The target is a DUF3168 domain-containing protein from a marine sediment metagenome.

Target sequence: MNPPQKDIAEILVDQGSLSLIIGTNLFHTRMPDSPVDLVCIFDNPGAAPLLSYDKATSDYYFSSVSVQVRNTSYASAYSQLFAIFEFLHGESGIVEAGTLYMLIKALDDPRLLHYDENDNPVLLVNFEVQRRDN

Starting binder: SRLEELKEYLRNLVRERLGEIDPERVEEFLQEIRSVGSPEELMFSFLEFMRKLMKENNRARARGRSGSGAVRARLKQALIDFNDQFIAVLRSQ

Folding the sequences together gives this model.
Amino acid sequence: MNPPQKDIAEILVDQGSLSLIIGTNLFHTRMPDSPVDLVCIFDNPGAAPLLSYDKATSDYYFSSVSVQVRNTSYASAYSQLFAIFEFLHGESGIVEAGTLYMLIKALDDPRLLHYDENDNPVLLVNFEVQRRDN
Amino acid sequence: SRLEELKEYLRNLVRERLGEIDPERVEEFLQEIRSVGSPEELMFSFLEFMRKLMKENNRARARGRSGSGAVRARLKQALIDFNDQFIAVLRSQ
């Protein structure tokens, strides 16, 4: 089972209308210094797995990711982040790298996280990612 | 039983929210789930049904048909609502 931020990044690549390419404008786990305009997916603290005395329920994970967008313009960052949010919120039944993503659910709406040291805005949305081995 | 409780919830959800979107697929789905033997199997059956509806709605959106955005929102909300009920039933054990 991969880290969830890696799989979410691959899921975003597969949505061609977002025009995201890992290594070019989409990254995960660590936000690079360049390019200025980028999307980066981080892991967040998740909830405890659904534990059970049987195999089926012990495999259900409540992971979390943060989707962050940096841009030179707040309006451009918000527009890009909103498109990602609109795509991901309520997505279900996606198989990525042997993991079944049962549901991807936004925990909040797009908002400003902070301005970086070069005064570029960074916006975020947090998602709960319900998943299990496929 | 908990499975029959989930089936009843899902039946009502699908009829109420999705019945106008594709009544033929809804009826077909409701027949298929009668024989489902577990909550997990029920969830997988529902996910497959919703994937078909979403694929058709995605084609309608690509063609610019009005109302397809509202249909997409209704499909996503139905997924979220059933998933919440499914998890709540599993956790109530």

All structures and binding effects described here are computational predictions, not measurements.

In the first round, R91F is predicted to make binding weaker. R91, on the binder's fourth helix, rests against the target's F62. Another ring might seem a natural partner, but the variant has no reliable pose, so the reason is unclear. The starting design remains the incumbent, the best so far.

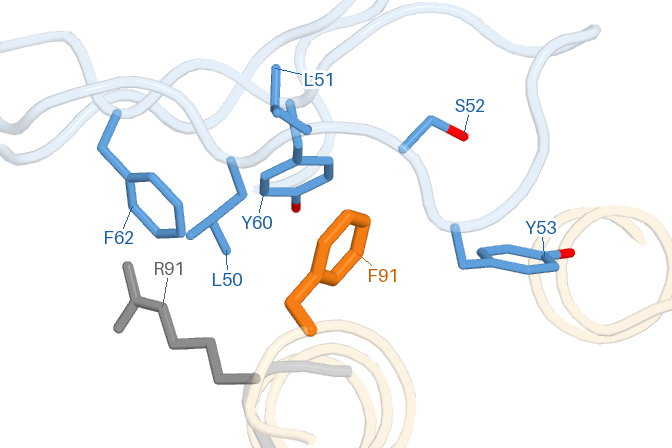
R91F near target L50, Y60 and F62, with the old side chain gray, the new one orange and the target blue. The close-ups each come from a single predicted structure, whose polar contacts are dashed; the text counts only contacts that most of the models share.

For L79V/I80V, also on helix 4, predicted affinity shows no real departure from the incumbent. Position 79 goes from packing on target S92 to grazing it, while V80 keeps target L103 but gives up H89 and G90. Binder F44 picks up target R132, perhaps compensating. Neither substitution is kept.

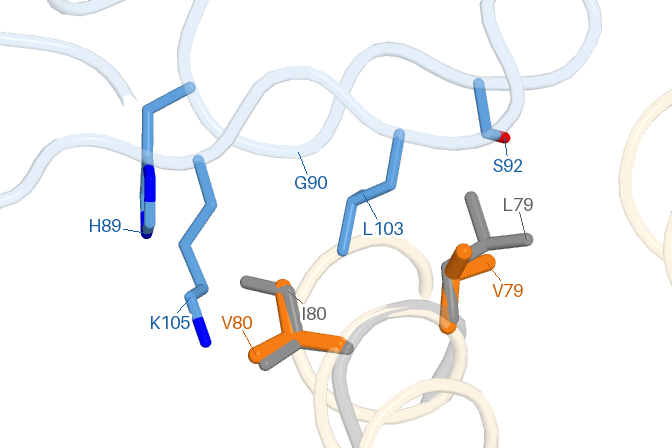
L79V/I80V beside target H89, G90, S92 and L103.

Modelling places N83Q below the incumbent. N83, on helix 4, hydrogen-bonds to target Y60 and Q130 and lies against L103. Glutamine carries the same amide one carbon farther out, which may spoil that geometry, though no dependable pose is available to check.

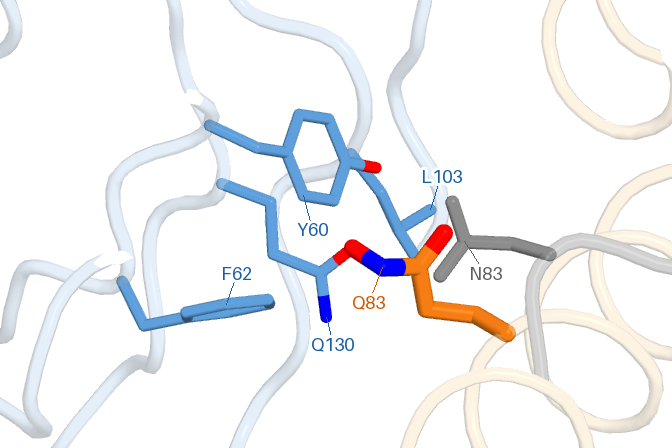
N83Q among target Y60, F62, L103 and Q130.

Introducing M43F/R51Y on helix 3 is expected to lower binding. M43 only brushes target M102, and R51 has no stable partner. F43 instead meets target L50 and Y60, and Y51 meets M102, but the binder shifts. Its F44 loses M102, and its K76 loses a backbone hydrogen bond to target E86 and packing on H89. The new contacts apparently fail to repay the disruption.

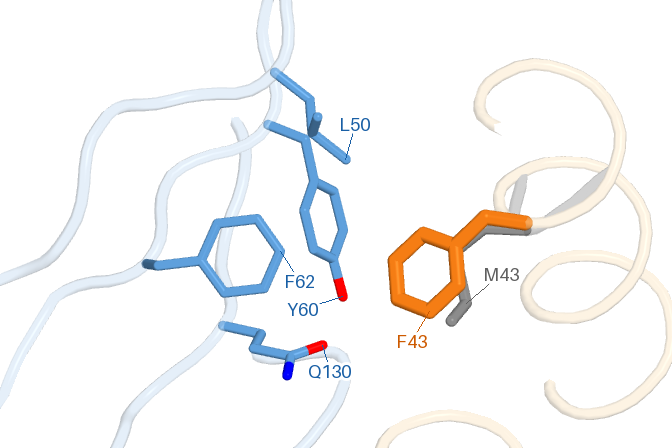
M43F near target L50, Y60 and F62, with the old binder laid onto the new pose.

L79E weakens predicted binding. The glutamate replaces packing on target S92 with a hydrogen bond to it, while binder F44 and L47 both lose target M102. One polar bond may not cover the lost packing and the cost of partly shielding a charge from water.

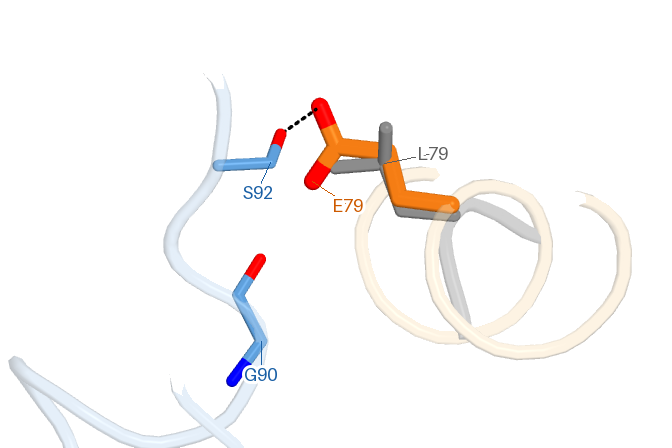
L79E beside target G90 and S92.

With K76R/L90I, computed affinity declines from the incumbent. On helix 4, L90 packs against target L50, while K76 hydrogen-bonds to the backbone of target E86, F87 and H89 and forms a salt bridge with E91. Lysine's compact tip suits such a cluster of carbonyls, and arginine's broad, flat group may not. With two substitutions and no trustworthy pose, however, blame cannot be assigned.

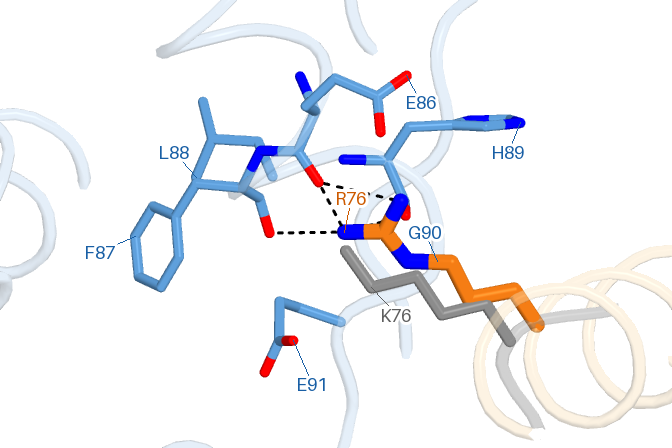
K76R at the target segment from E86 to E91.

D84N falls below the incumbent in the predictions. D84, on helix 4, forms a salt bridge with target K105. The variant's pose is uncertain, but because asparagine keeps the size and removes the charge, the charge is probably what matters.

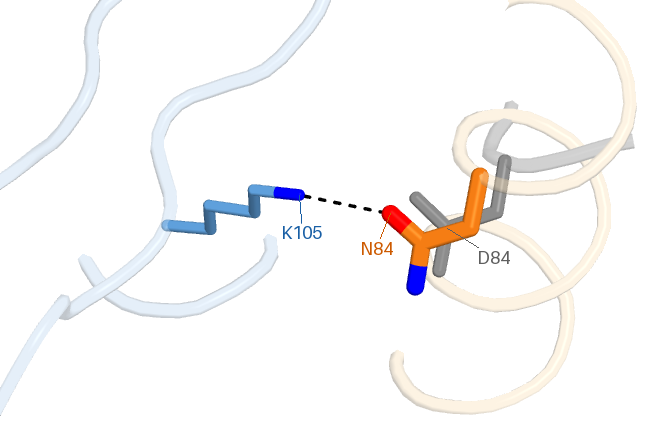
D84N beside target K105.

Introducing R51E/K76E is expected to lower binding sharply, and no credible pose emerges. R51 has no lasting contact to lose, whereas K76E puts a negative charge where lysine engaged the target's carbonyls and E91. Repulsion is plausible, though this round alone cannot separate the two substitutions.

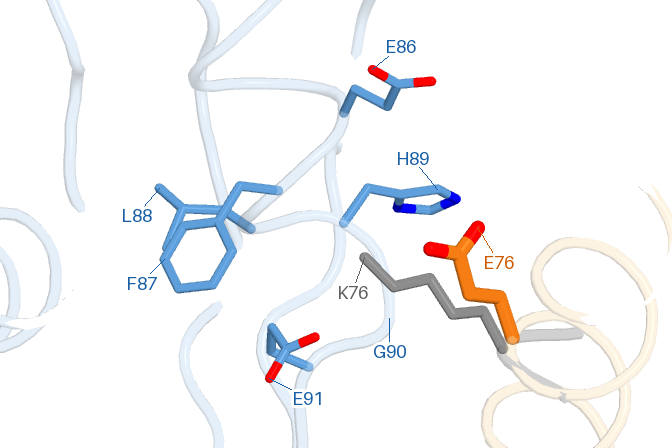
K76E near target E86, F87, H89 and E91, with the variant laid onto the earlier design's pose.

R51E alone makes predicted binding weaker, again without a settled pose. Direct contacts do not explain this, although longer-range electrostatics might. The drop is smaller than in the previous round, suggesting that K76E does harm of its own.

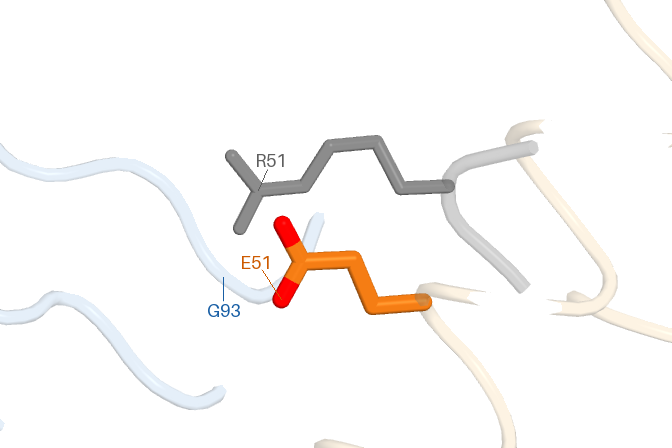
R51E near target G93.

For L13V/A70R, predicted affinity improves on the incumbent. Neither position, on helices 1 and 4 respectively, holds a steady target contact before or after. Elsewhere, binder E40 gains a salt bridge with target R132, and I80 loses target G90. The effect seems indirect and cannot be credited to either substitution alone. Both are carried forward in the new incumbent.

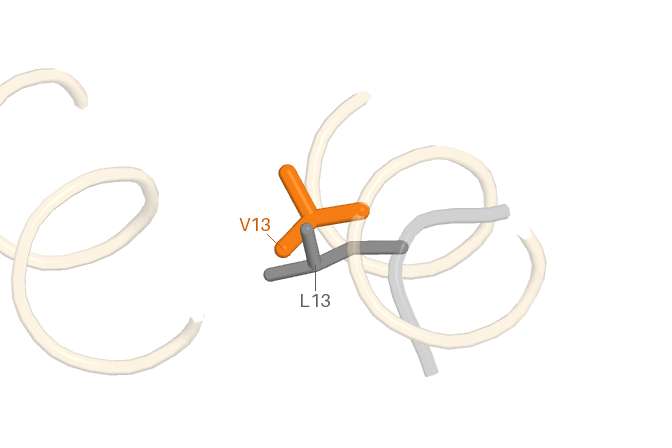
L13V, with no target residue close enough to be drawn.

Modelling puts E40R far below this incumbent. E40, on helix 3, packs against target T57, hydrogen-bonds to Y60 and pairs with R132. No reliable pose is found, but the reversal would replace that salt bridge with neighboring positive charges, a likely source of repulsion.

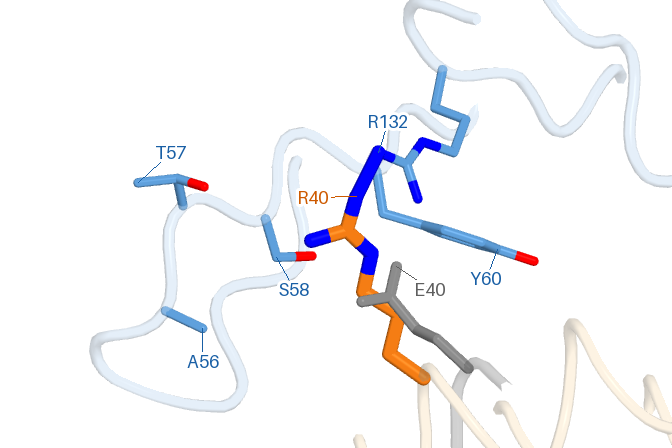
E40R near target T57, Y60 and R132.

Introducing L79Q/L90V should leave predicted binding roughly intact. Q79 still packs on target S92 and adds a hydrogen bond to it, while V90 retains target L50 but loses Y60. Binder R72 gains a salt bridge with target E86 and I80 regains G90, but M43 loses M102. Gains and losses seem to cancel, and the incumbent stays.

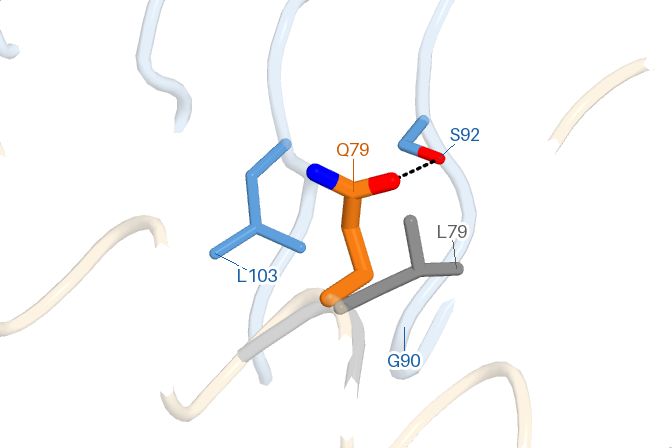
L79Q beside target G90, S92 and L103.

E40A/R72Y makes computed binding much weaker, leaving no dependable pose. Alanine cannot reproduce E40's bonds to target Y60 and R132, and tyrosine replaces the helix 4 arginine that hydrogen-bonds to the backbone of target E86. The result fits a need for an acid at 40, although R72Y may share responsibility.

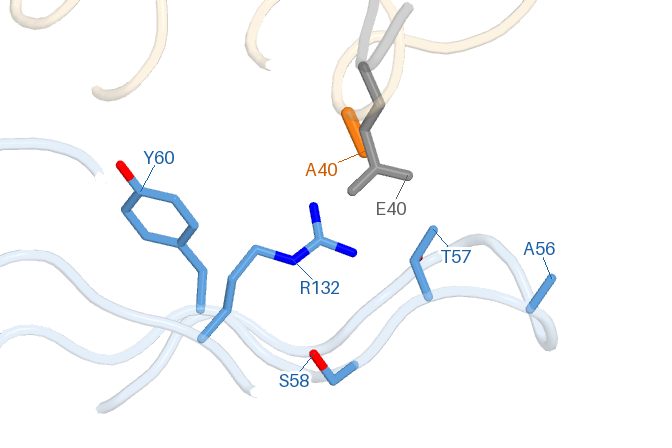
E40A near target T57, Y60 and R132.

With N83F, predicted affinity shows a large improvement over the incumbent. Asparagine hydrogen-bonds to target Q130 and touches L103, whereas phenylalanine gives up the bond and packs against both M102 and L103. Binder E40, L47 and I80 also gain packing on target Y60, G93 and G90, respectively. Since glutamine fared poorly here, the benefit probably comes from covering nonpolar strand residues with a ring, rather than from extra length. N83F joins the incumbent.

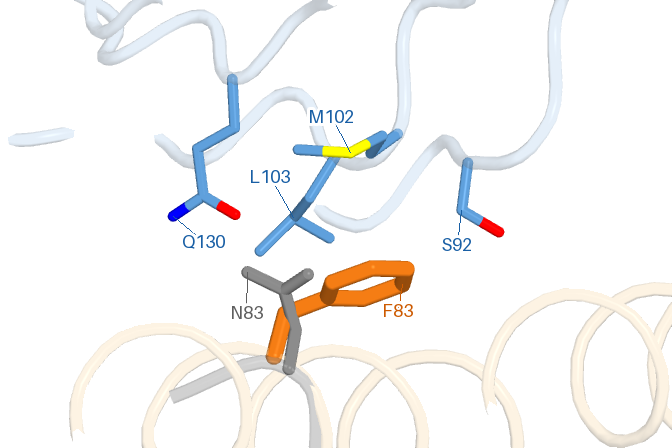
N83F among target S92, M102, L103 and Q130.

Modelling places M54K about level with the incumbent. M54, on helix 3, has no persistent contact, while lysine hydrogen-bonds to both the side chain and backbone of target S92. Binder K76, however, loses its salt bridge with target E91, which may offset the gain. M54 is retained.

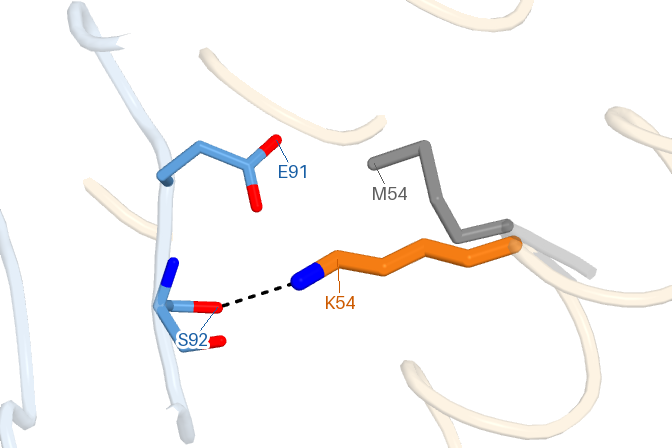
M54K beside target E91 and S92.

Introducing L79A is expected to raise binding. Leucine packs on target S92, while alanine only skims G90, S92 and L103. In exchange, binder L47 reaches target L100, R72 forms a salt bridge with E91, and K76 packs against E91. A very small side chain may let its neighbors settle closer. Valine showed no such benefit, but it came with I80V and before F83 was present. L79A enters the incumbent.

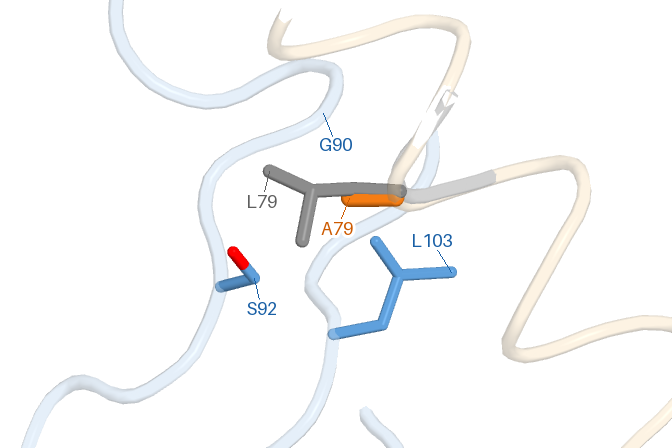
L79A beside target G90, S92 and L103.

E40D/M43V makes predicted binding weaker. Aspartate preserves the bonds to target Y60 and R132, but V43 scarcely reaches M102, which methionine packs against, and binder F44 loses target R132. Reduced packing along helix 3 is a plausible cause, though the shorter acid may contribute. Both substitutions are dropped.

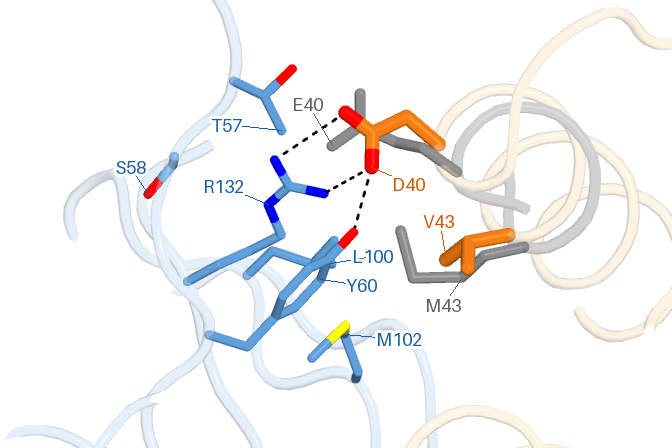
E40D/M43V near target Y60, L100, M102 and R132.

The best design overall therefore carries L13V/A70R/L79A/N83F. It has a confidently modelled interface and is predicted to bind far better than the start.

Final binder: SRLEELKEYLRNVVRERLGEIDPERVEEFLQEIRSVGSPEELMFSFLEFMRKLMKENNRARARGRSGSGRVRARLKQAAIDFFDQFIAVLRSQ

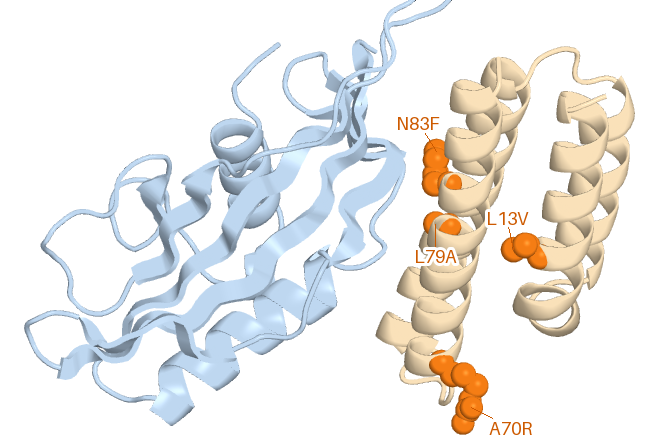
The final complex, with the target pale blue, the binder pale orange and side chains that differ from the start as orange spheres.

Against this target, the predictions favor nonpolar packing from binder helices 3 and 4, supported by well-placed charges. Position 83 does best with an aromatic ring on target M102 and L103, and position 79 with a small alanine. Binder M43, F44, L47 and I80 extend that packing over target L100, M102, L103 and the H89 to G93 loop. Binder F86, I87, L90 and R91 cover the patch formed by target L50, Y60 and F62.

The favored charges are glutamate at binder position 40 for target R132 and Y60, aspartate at 84 for target K105, and lysine at 76 for the backbone of target E86, F87 and H89. That lysine and binder R72 also pair with target E91. The predictions argue against reversing or removing these charges, placing acids at 51 or 79, using glutamine at 83 or phenylalanine at 91, and pairing aromatics at 43 and 51. A new contact is worth judging by what happens to the rest of the interface, since added hydrogen bonds to target S92 repeatedly bring no predicted gain.